The target is the PTS system glucose-specific EIIA component from Salinimonas.

Target sequence: MSASSRLIEIPSPVSGKLCTDTHKSAMYQALFEGSVILNVTGSQLFAPFDGYLSHIDKLNYSLRFTCSNGLQFWFRIGEEAGSLHAQGCDVAHAVGKKVKKGTQLMQFNPTLLKQGGTLTAMIIVVNGAKLKRIDIKKARQYLALEDSLFTLEI

Starting binder sequence: MSLEDLLDFDEDFEEVLNDPDFMKFLMEFLKELHRGGIEPSSLKKNFKKSVYKFYKEYQREERLRR

Here is the predicted structure of the unmutated complex.
């Protein structure tokens, strides 16, 4: 068996349009090997791979998700929504419960969370610096679970 | 030689550290990372270079908004 690198595609966990031209999106890209900010067009966040929620912080609309392949994600919805005290967000599963790709992790109310502005989703590959390669599949928009967001080489 | 020793020779990053407005932005951002449970080992290997590049663009954009 020859040794070869394998490319794994990770679908977007949320529907949205690629967000550029913000200082925060640029800072995330400066710090992490895998980061994407989307202007949200849906109301649900899905597991992009088999795994489990490893941390839930509802006050900051934030989830950590550990995939069965060892990838670790950090998802955050509506950083702008901190004053809502966890309103408009429902996390579907307990920490540690194994779920399959495509399982709903969170439902949120985009109208409430936008508060008259835009709603962003942050998708970070927490352990991306430990991968051989991580590429963002550039597109103007992504449909949750349908469009690939990352190509990874492990 | 330790990672701290390398920091002593990074004059570009010293410019970042001496900008109080940007440091306020950066410290708030790092606080968000801490709340997310992000450990320093999760960051890019050469994150200081990337932050410095971002800082120079940030300065340029702020001048254009005046």

All structures and binding effects described here are computed, and none has been measured.

## Positions 32, 38 and 47

What does E32→D/I38→V/F47→Y do to the starting binder, our first parent sequence? It is predicted to be deleterious. In the parent, E32 forms a salt bridge with target R76, the loop residue I38 rests on target F32, W74 and V126, and F47 touches target L31. The mutations shorten two side chains and add a hydroxyl to the third. The mutant cannot be placed reliably on the target, so no single change can be blamed.

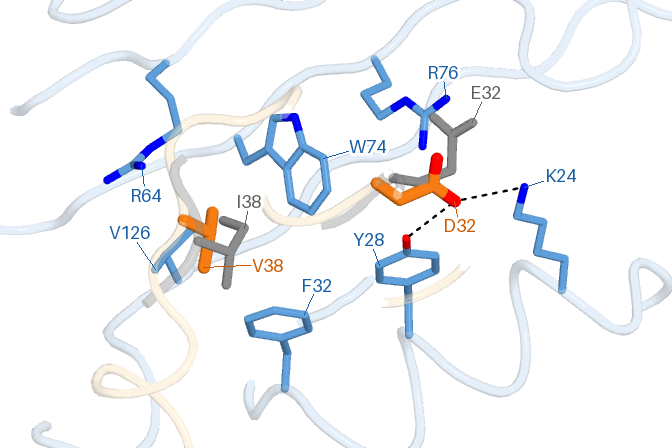
E32→D and I38→V near target F32, W74, R76 and V126, with old side chains in gray, new ones in orange and target residues in blue. These views use one predicted model apiece and draw its polar contacts as dashes; the text counts only contacts that most of the models share.

## Positions 44, 61 and 62

How does K44→Q/E61→Q/E62→F fare? The prediction is deleterious, with no dependable bound structure. Binder K44 lies along target A30 to E33 and hydrogen-bonds to the backbone of Q29 and L31. Further along helix 4, E61 hydrogen-bonds to target H23, which E62 only grazes. Glutamine can still form hydrogen bonds, but losing the charges may matter.

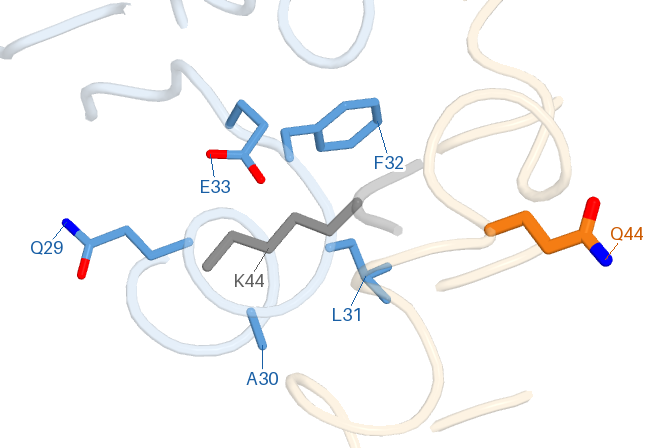
K44→Q beside target Q29 to E33, overlaid on the parent's pose.

## Positions 43, 54 and 65

What about L43→Q/F54→Y/R65→L? This mutant is predicted to be deleterious, and its placement is uncertain. Binder L43 normally sits against target L31 and F32, and F54 against target H23, A26 and M27, while R65 is peripheral. Adding polar groups to largely greasy contacts could be costly, since they must shed water to fit.

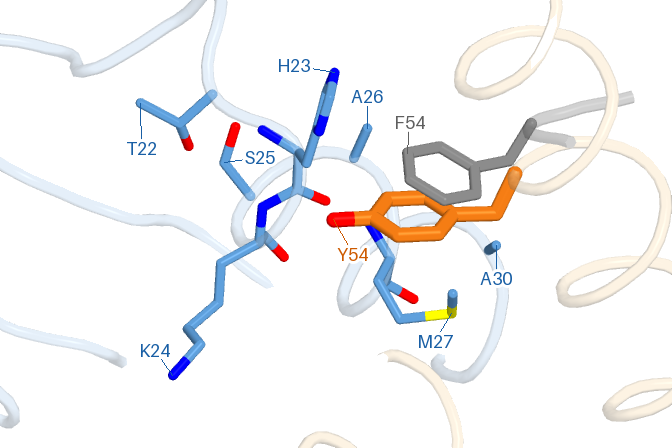
F54→Y near target H23, A26 and M27, overlaid on the parent's pose.

## Positions 42, 44 and 51

Does S42→V/K44→M/V51→I help? No, it is predicted to be deleterious. Binder S42 hydrogen-bonds to the backbone of target V126, and K44 to that of target Q29. Valine and methionine lack the hydroxyl and amine that suit such bonds, and V51 has little contact to build on. Without a trustworthy model of the complex, this explanation is tentative.

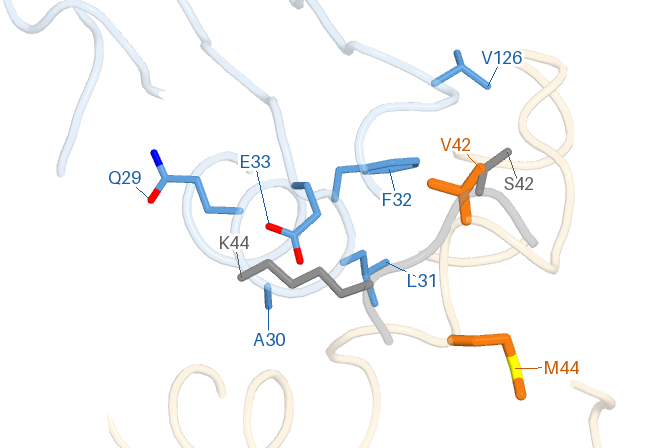
K44→M and S42→V near target Q29 to E33 and V126, overlaid on the parent's pose.

## Positions 61 and 65

What follows from E61→R/R65→K, near the end of helix 4? A deleterious effect is predicted, and no clear binding mode emerges. R65→K is a conservative change at a residue that hardly reaches target H23. The likelier cause is E61→R, which replaces the acid that hydrogen-bonds to that histidine with a longer, positive side chain.

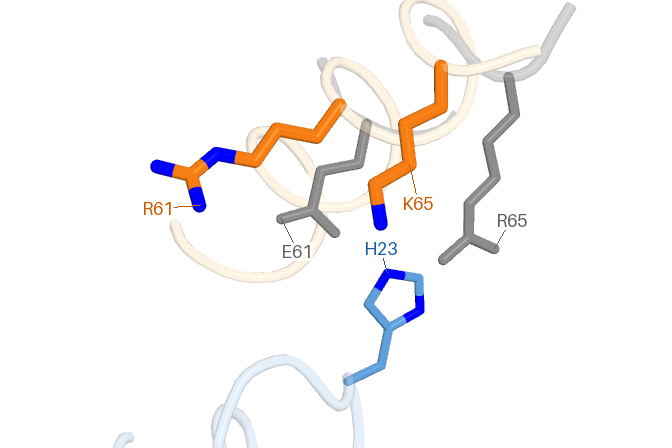
E61→R and R65→K near target H23, overlaid on the parent's pose.

## Positions 29, 33 and 41

Can the binder take F29→K/L33→P/S41→D? The change is predicted to be deleterious and leaves the pose unresolved. On helix 3, F29 covers target M27, Y28 and L31, and L33 meets target F32 and W74. S41 only brushes target K130. Lysine brings a charge to a hydrophobic patch and proline tends to break helices, so either could be responsible.

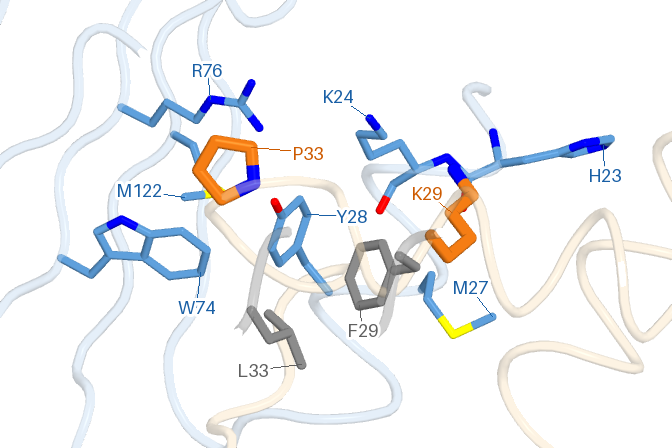
F29→K and L33→P near target M27, Y28 and W74, overlaid on the parent's pose.

## Positions 36, 44 and 54

Where does G36→A/K44→R/F54→G lead? It leads to a predicted deleterious effect, without a credible complex. The backbone of binder G36 hydrogen-bonds to target R64, and alanine adds a methyl group beside that bond. Arginine keeps the charge of K44 in a bulkier form, while glycine removes the ring that lies on target H23, A26 and M27. Their effects cannot be separated here.

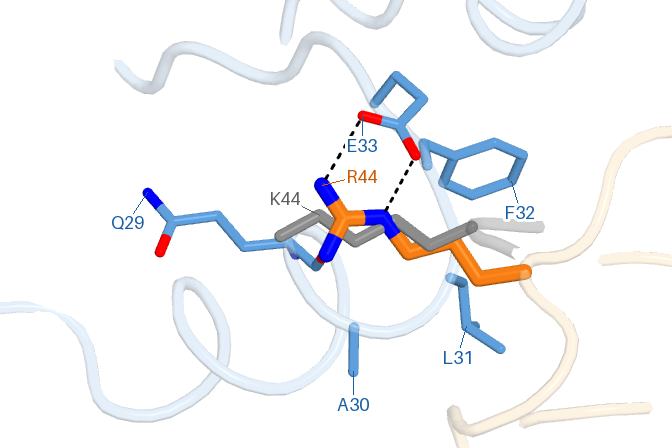
K44→R beside target Q29 to E33.

## Positions 25 and 61

Is there any gain from F25→L/E61→D? The pair is predicted to be deleterious, and the binder has no well-defined position. Binder F25 leans on target H23 and M27, and leucine offers them less surface. Aspartate keeps the charge of E61 but may be too short to reach target H23.

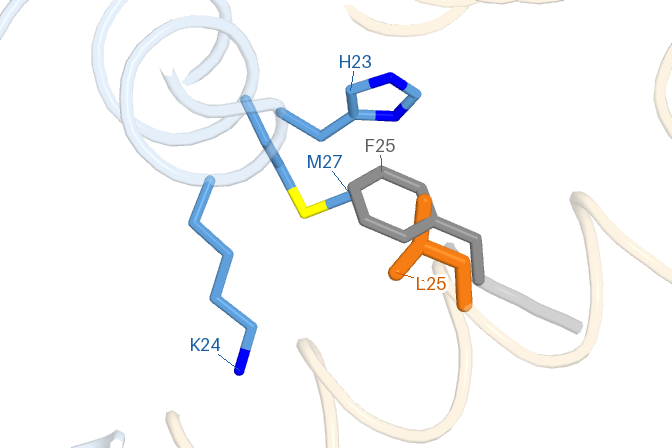
F25→L near target H23, K24 and M27.

## Positions 25 and 38

What if the pair is F25→L/I38→K? This too is predicted to be deleterious, with no reliable pose. Besides losing the ring at binder position 25, it puts a charge where I38 nestles against target F32, W74 and V126. That nonpolar surface is a poor chemical match for lysine, although F25→L may share the blame.

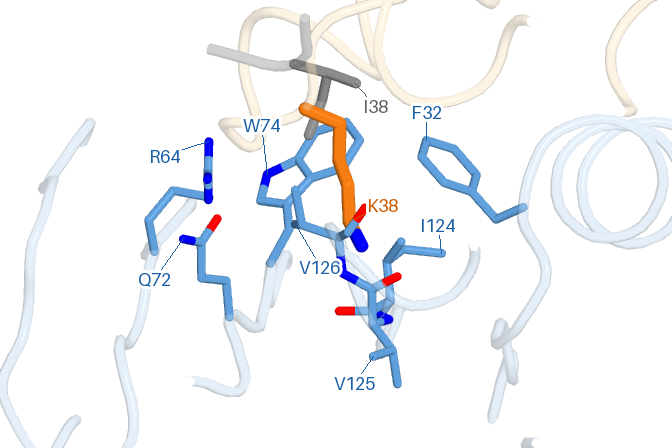
I38→K near target F32, W74 and V126, overlaid on the parent's pose.

## Positions 32 and 54

How do E32→D/F54→G behave together? They are predicted to be beneficial, and this mutant becomes the parent sequence. Binder D32 keeps the salt bridge to target R76 with less packing, and G54 has almost no contact with the target.

The surrounding interface shifts. Binder L33 and N46 now touch target L31, and S50 hydrogen-bonds to the backbone of target M27. Meanwhile, S42 lets go of target V126, and K44 loses its bond to target Q29. Removing the large ring may let helix 4 settle differently, but neither mutation is tested alone. Both appeared in earlier deleterious mutants, so a poor combination need not condemn each of its parts.

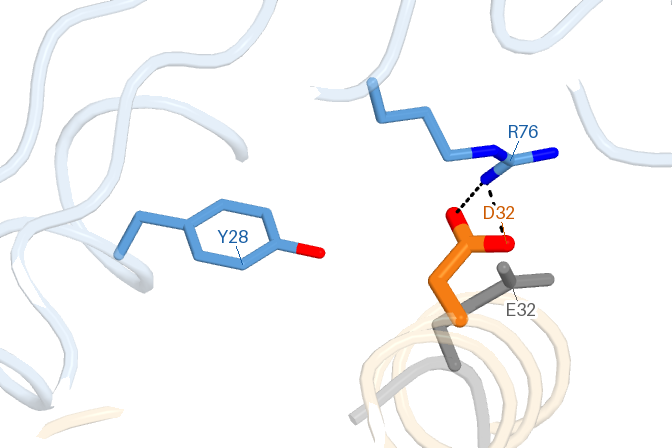
E32→D near target Y28 and R76.

## Positions 36, 43 and 57

Does G36→E/L43→I/E57→S improve on the new parent? It is predicted to be deleterious. Binder E36 keeps the backbone bond to target R64 and adds a salt bridge with it, a hydrogen bond to target S62 and contact with target W74. However, it also comes close to the negative target D57.

Binder I43 holds target L31 but loses F32. S57 removes a like-charge pairing with target D21 and bonds to the backbone of target H23, yet gives up packing on D21 and T22. Binder L33 also leaves target L31. The lost packing and new repulsion may outweigh the added bonds.

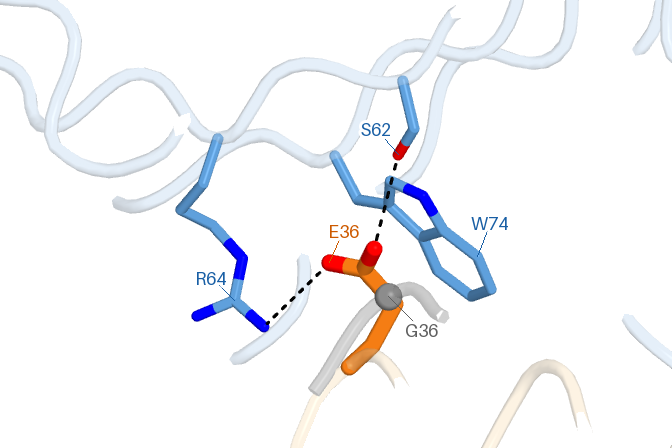
G36→E near target S62, R64 and W74.

## Positions 46, 50 and 57

What comes of N46→K/S50→A/E57→Q, all on helix 4? The mutant is predicted to be strongly beneficial and is carried forward as the parent sequence. Binder K46 still touches target L31 and adds a salt bridge to target E33. A50 gives up serine's hydrogen bond but stays against target M27 and L31, a greasy surface suited to a small, helix-favoring residue.

Binder E57 had placed a negative charge beside target D21. Q57 removes it, hydrogen-bonds to the D21 backbone and, unlike serine, keeps the packing on target D21, T22 and H23. Elsewhere, binder L26 replaces F22 against target M27, and L33 slips off target L31. Better charge matching is a plausible explanation, though the credit belongs to the set.

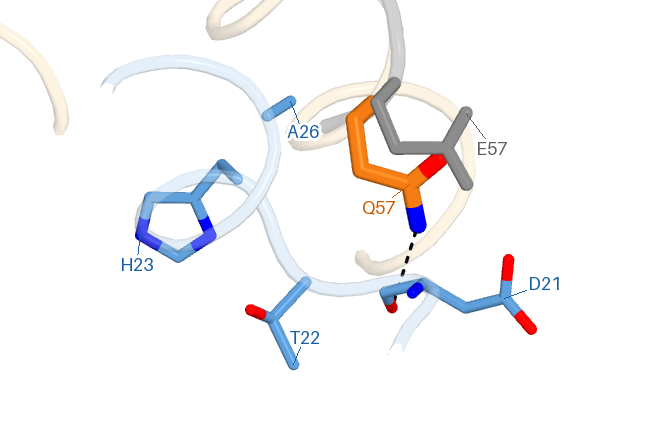
E57→Q near target D21, T22, H23 and A26.

## Positions 18 and 58

Does N18→Q/Y58→F make a difference? It is predicted to be neutral, so the parent stays. Binder position 18, on helix 2, makes no lasting target contact with either side chain. F58 lies against target H23 just as tyrosine does, suggesting that the hydroxyl is dispensable.

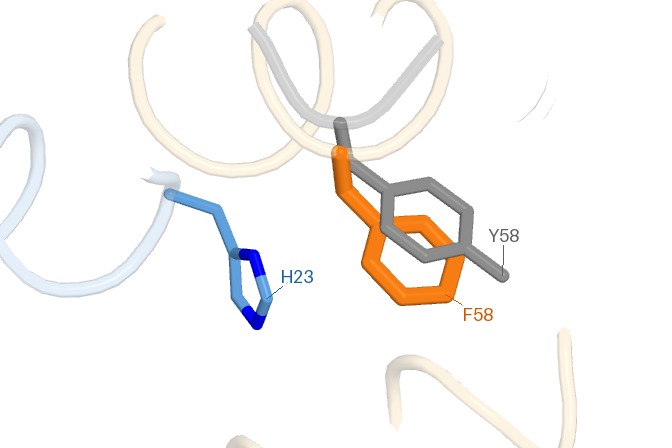
Y58→F beside target H23.

## Positions 29 and 53

What is the effect of F29→M/K53→D? The prediction is neutral, and neither mutation is kept. Binder M29 covers target M27, Y28 and L31 as phenylalanine does, and L33 gains contact with target Y28. A flexible hydrophobic chain can apparently stand in for the ring. Binder position 53 only skims target A26 and A30, which may be why its charge reversal is tolerated.

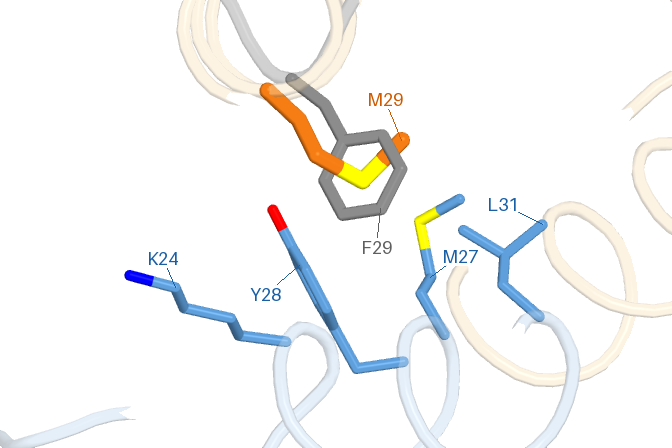
F29→M near target M27, Y28 and L31.

## Positions 27 and 58

And M27→R/Y58→F? This pair is also predicted to be neutral, leaving the parent in place. The binder's own M27 has no consistent contact with the target, and neither does arginine in its place. F58 again rests on target H23, supporting the idea that the ring is what counts.

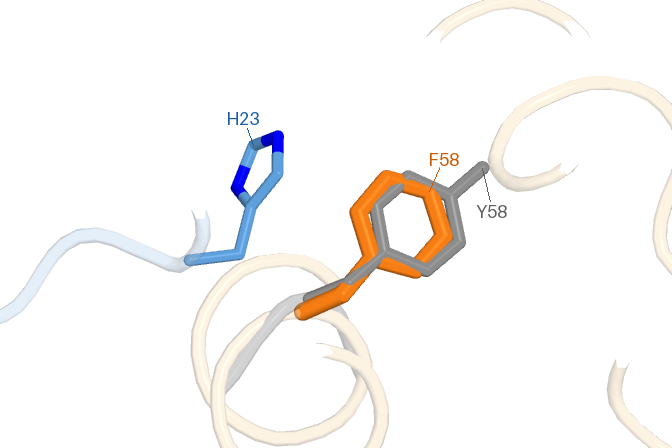
Y58→F next to target H23.

## Positions 26, 35 and 43

How does the binder respond to L26→W/R35→K/L43→I? A strongly deleterious effect is predicted. Binder W26 still touches target M27, and I43 still touches target L31. K35 trades arginine's unfavorable proximity to target R76 for contact with target N60. Around target M27, binder F22 moves in and A50 loses contact. The bulky tryptophan may disturb that packing, but the contacts do not fully explain so large a drop.

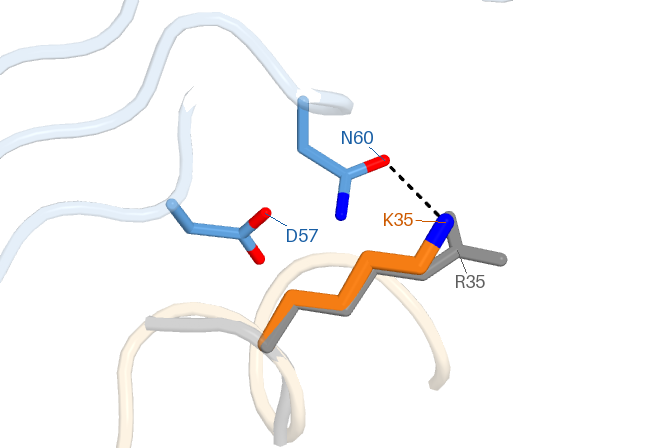
R35→K near target D57 and N60.

## Positions 22 and 58

What happens with F22→I/Y58→W? It is predicted to be strongly deleterious. Binder F22 has only glancing contact with target H23 and M27, and I22 has none that persists. W58 stays on target H23. Binder L26 loses target M27, while L33, R35 and Q57 gain contacts with target L31, N60 and A26, respectively. These changes offer no clear cause, though the larger ring or altered packing within the binder could contribute.

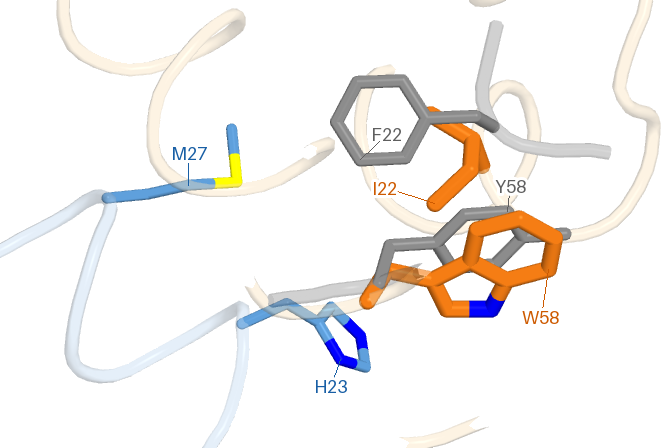
Y58→W and F22→I near target H23 and M27.

## Positions 33, 38 and 57

Is L33→F/I38→F/Q57→R a useful change? The mutant is predicted to be strongly deleterious and has no convincing bound pose. Binder L33 and I38 both meet target F32 and W74, so enlarging them together may crowd that surface. Arginine might pair with target D21, but it could also disrupt the packing and backbone hydrogen bond of Q57.

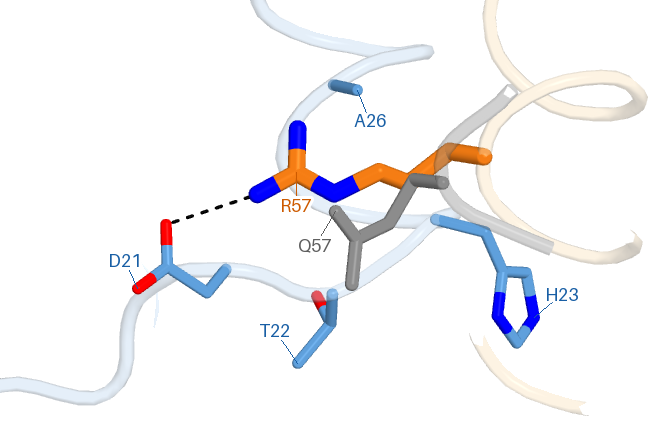
Q57→R near target D21, T22, H23 and A26.

## What the predictions favor

The best design carries E32→D/N46→K/S50→A/F54→G/E57→Q. It is predicted to be a large improvement on the start, and its interface is modelled with confidence.

Final binder sequence: MSLEDLLDFDEDFEEVLNDPDFMKFLMEFLKDLHRGGIEPSSLKKKFKKAVYKGYKQYQREERLRR

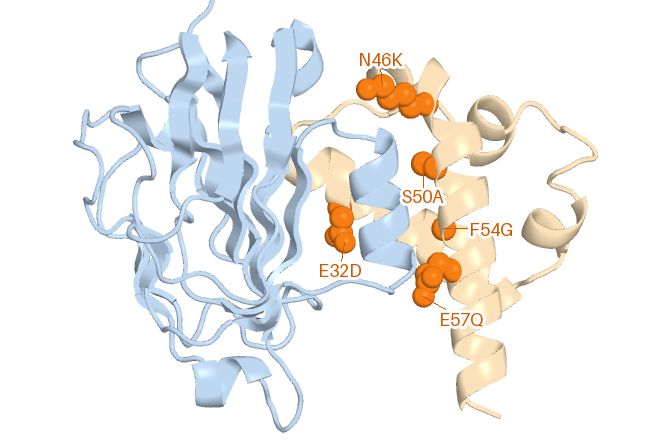
The final complex, with the target in pale blue, the binder in pale orange and side chains that differ from the start as orange spheres.

The predictions favor hydrophobic cover for target M27, Y28 and L31, supplied by binder F25, L26, F29, L43 and A50, with methionine also tolerated at 29. Binder L33 and I38 give target F32 and W74 medium-sized aliphatic partners. The best design keeps positions 50 and 54 small, and has a ring at 58, where tyrosine or phenylalanine suits target H23.

Around this core, the favored polar pairings are binder D32 with target R76, K46 with target E33, the G36 backbone with target R64, and E61 with target H23. A neutral glutamine at 57 appears to suit target D21.

Although these lessons come from combined mutations, the predictions argue against charged or polar residues in the hydrophobic contacts, proline in helix 3, larger rings at binder 26, 33, 38 or 58, and acidic side chains beside target D21 or D57.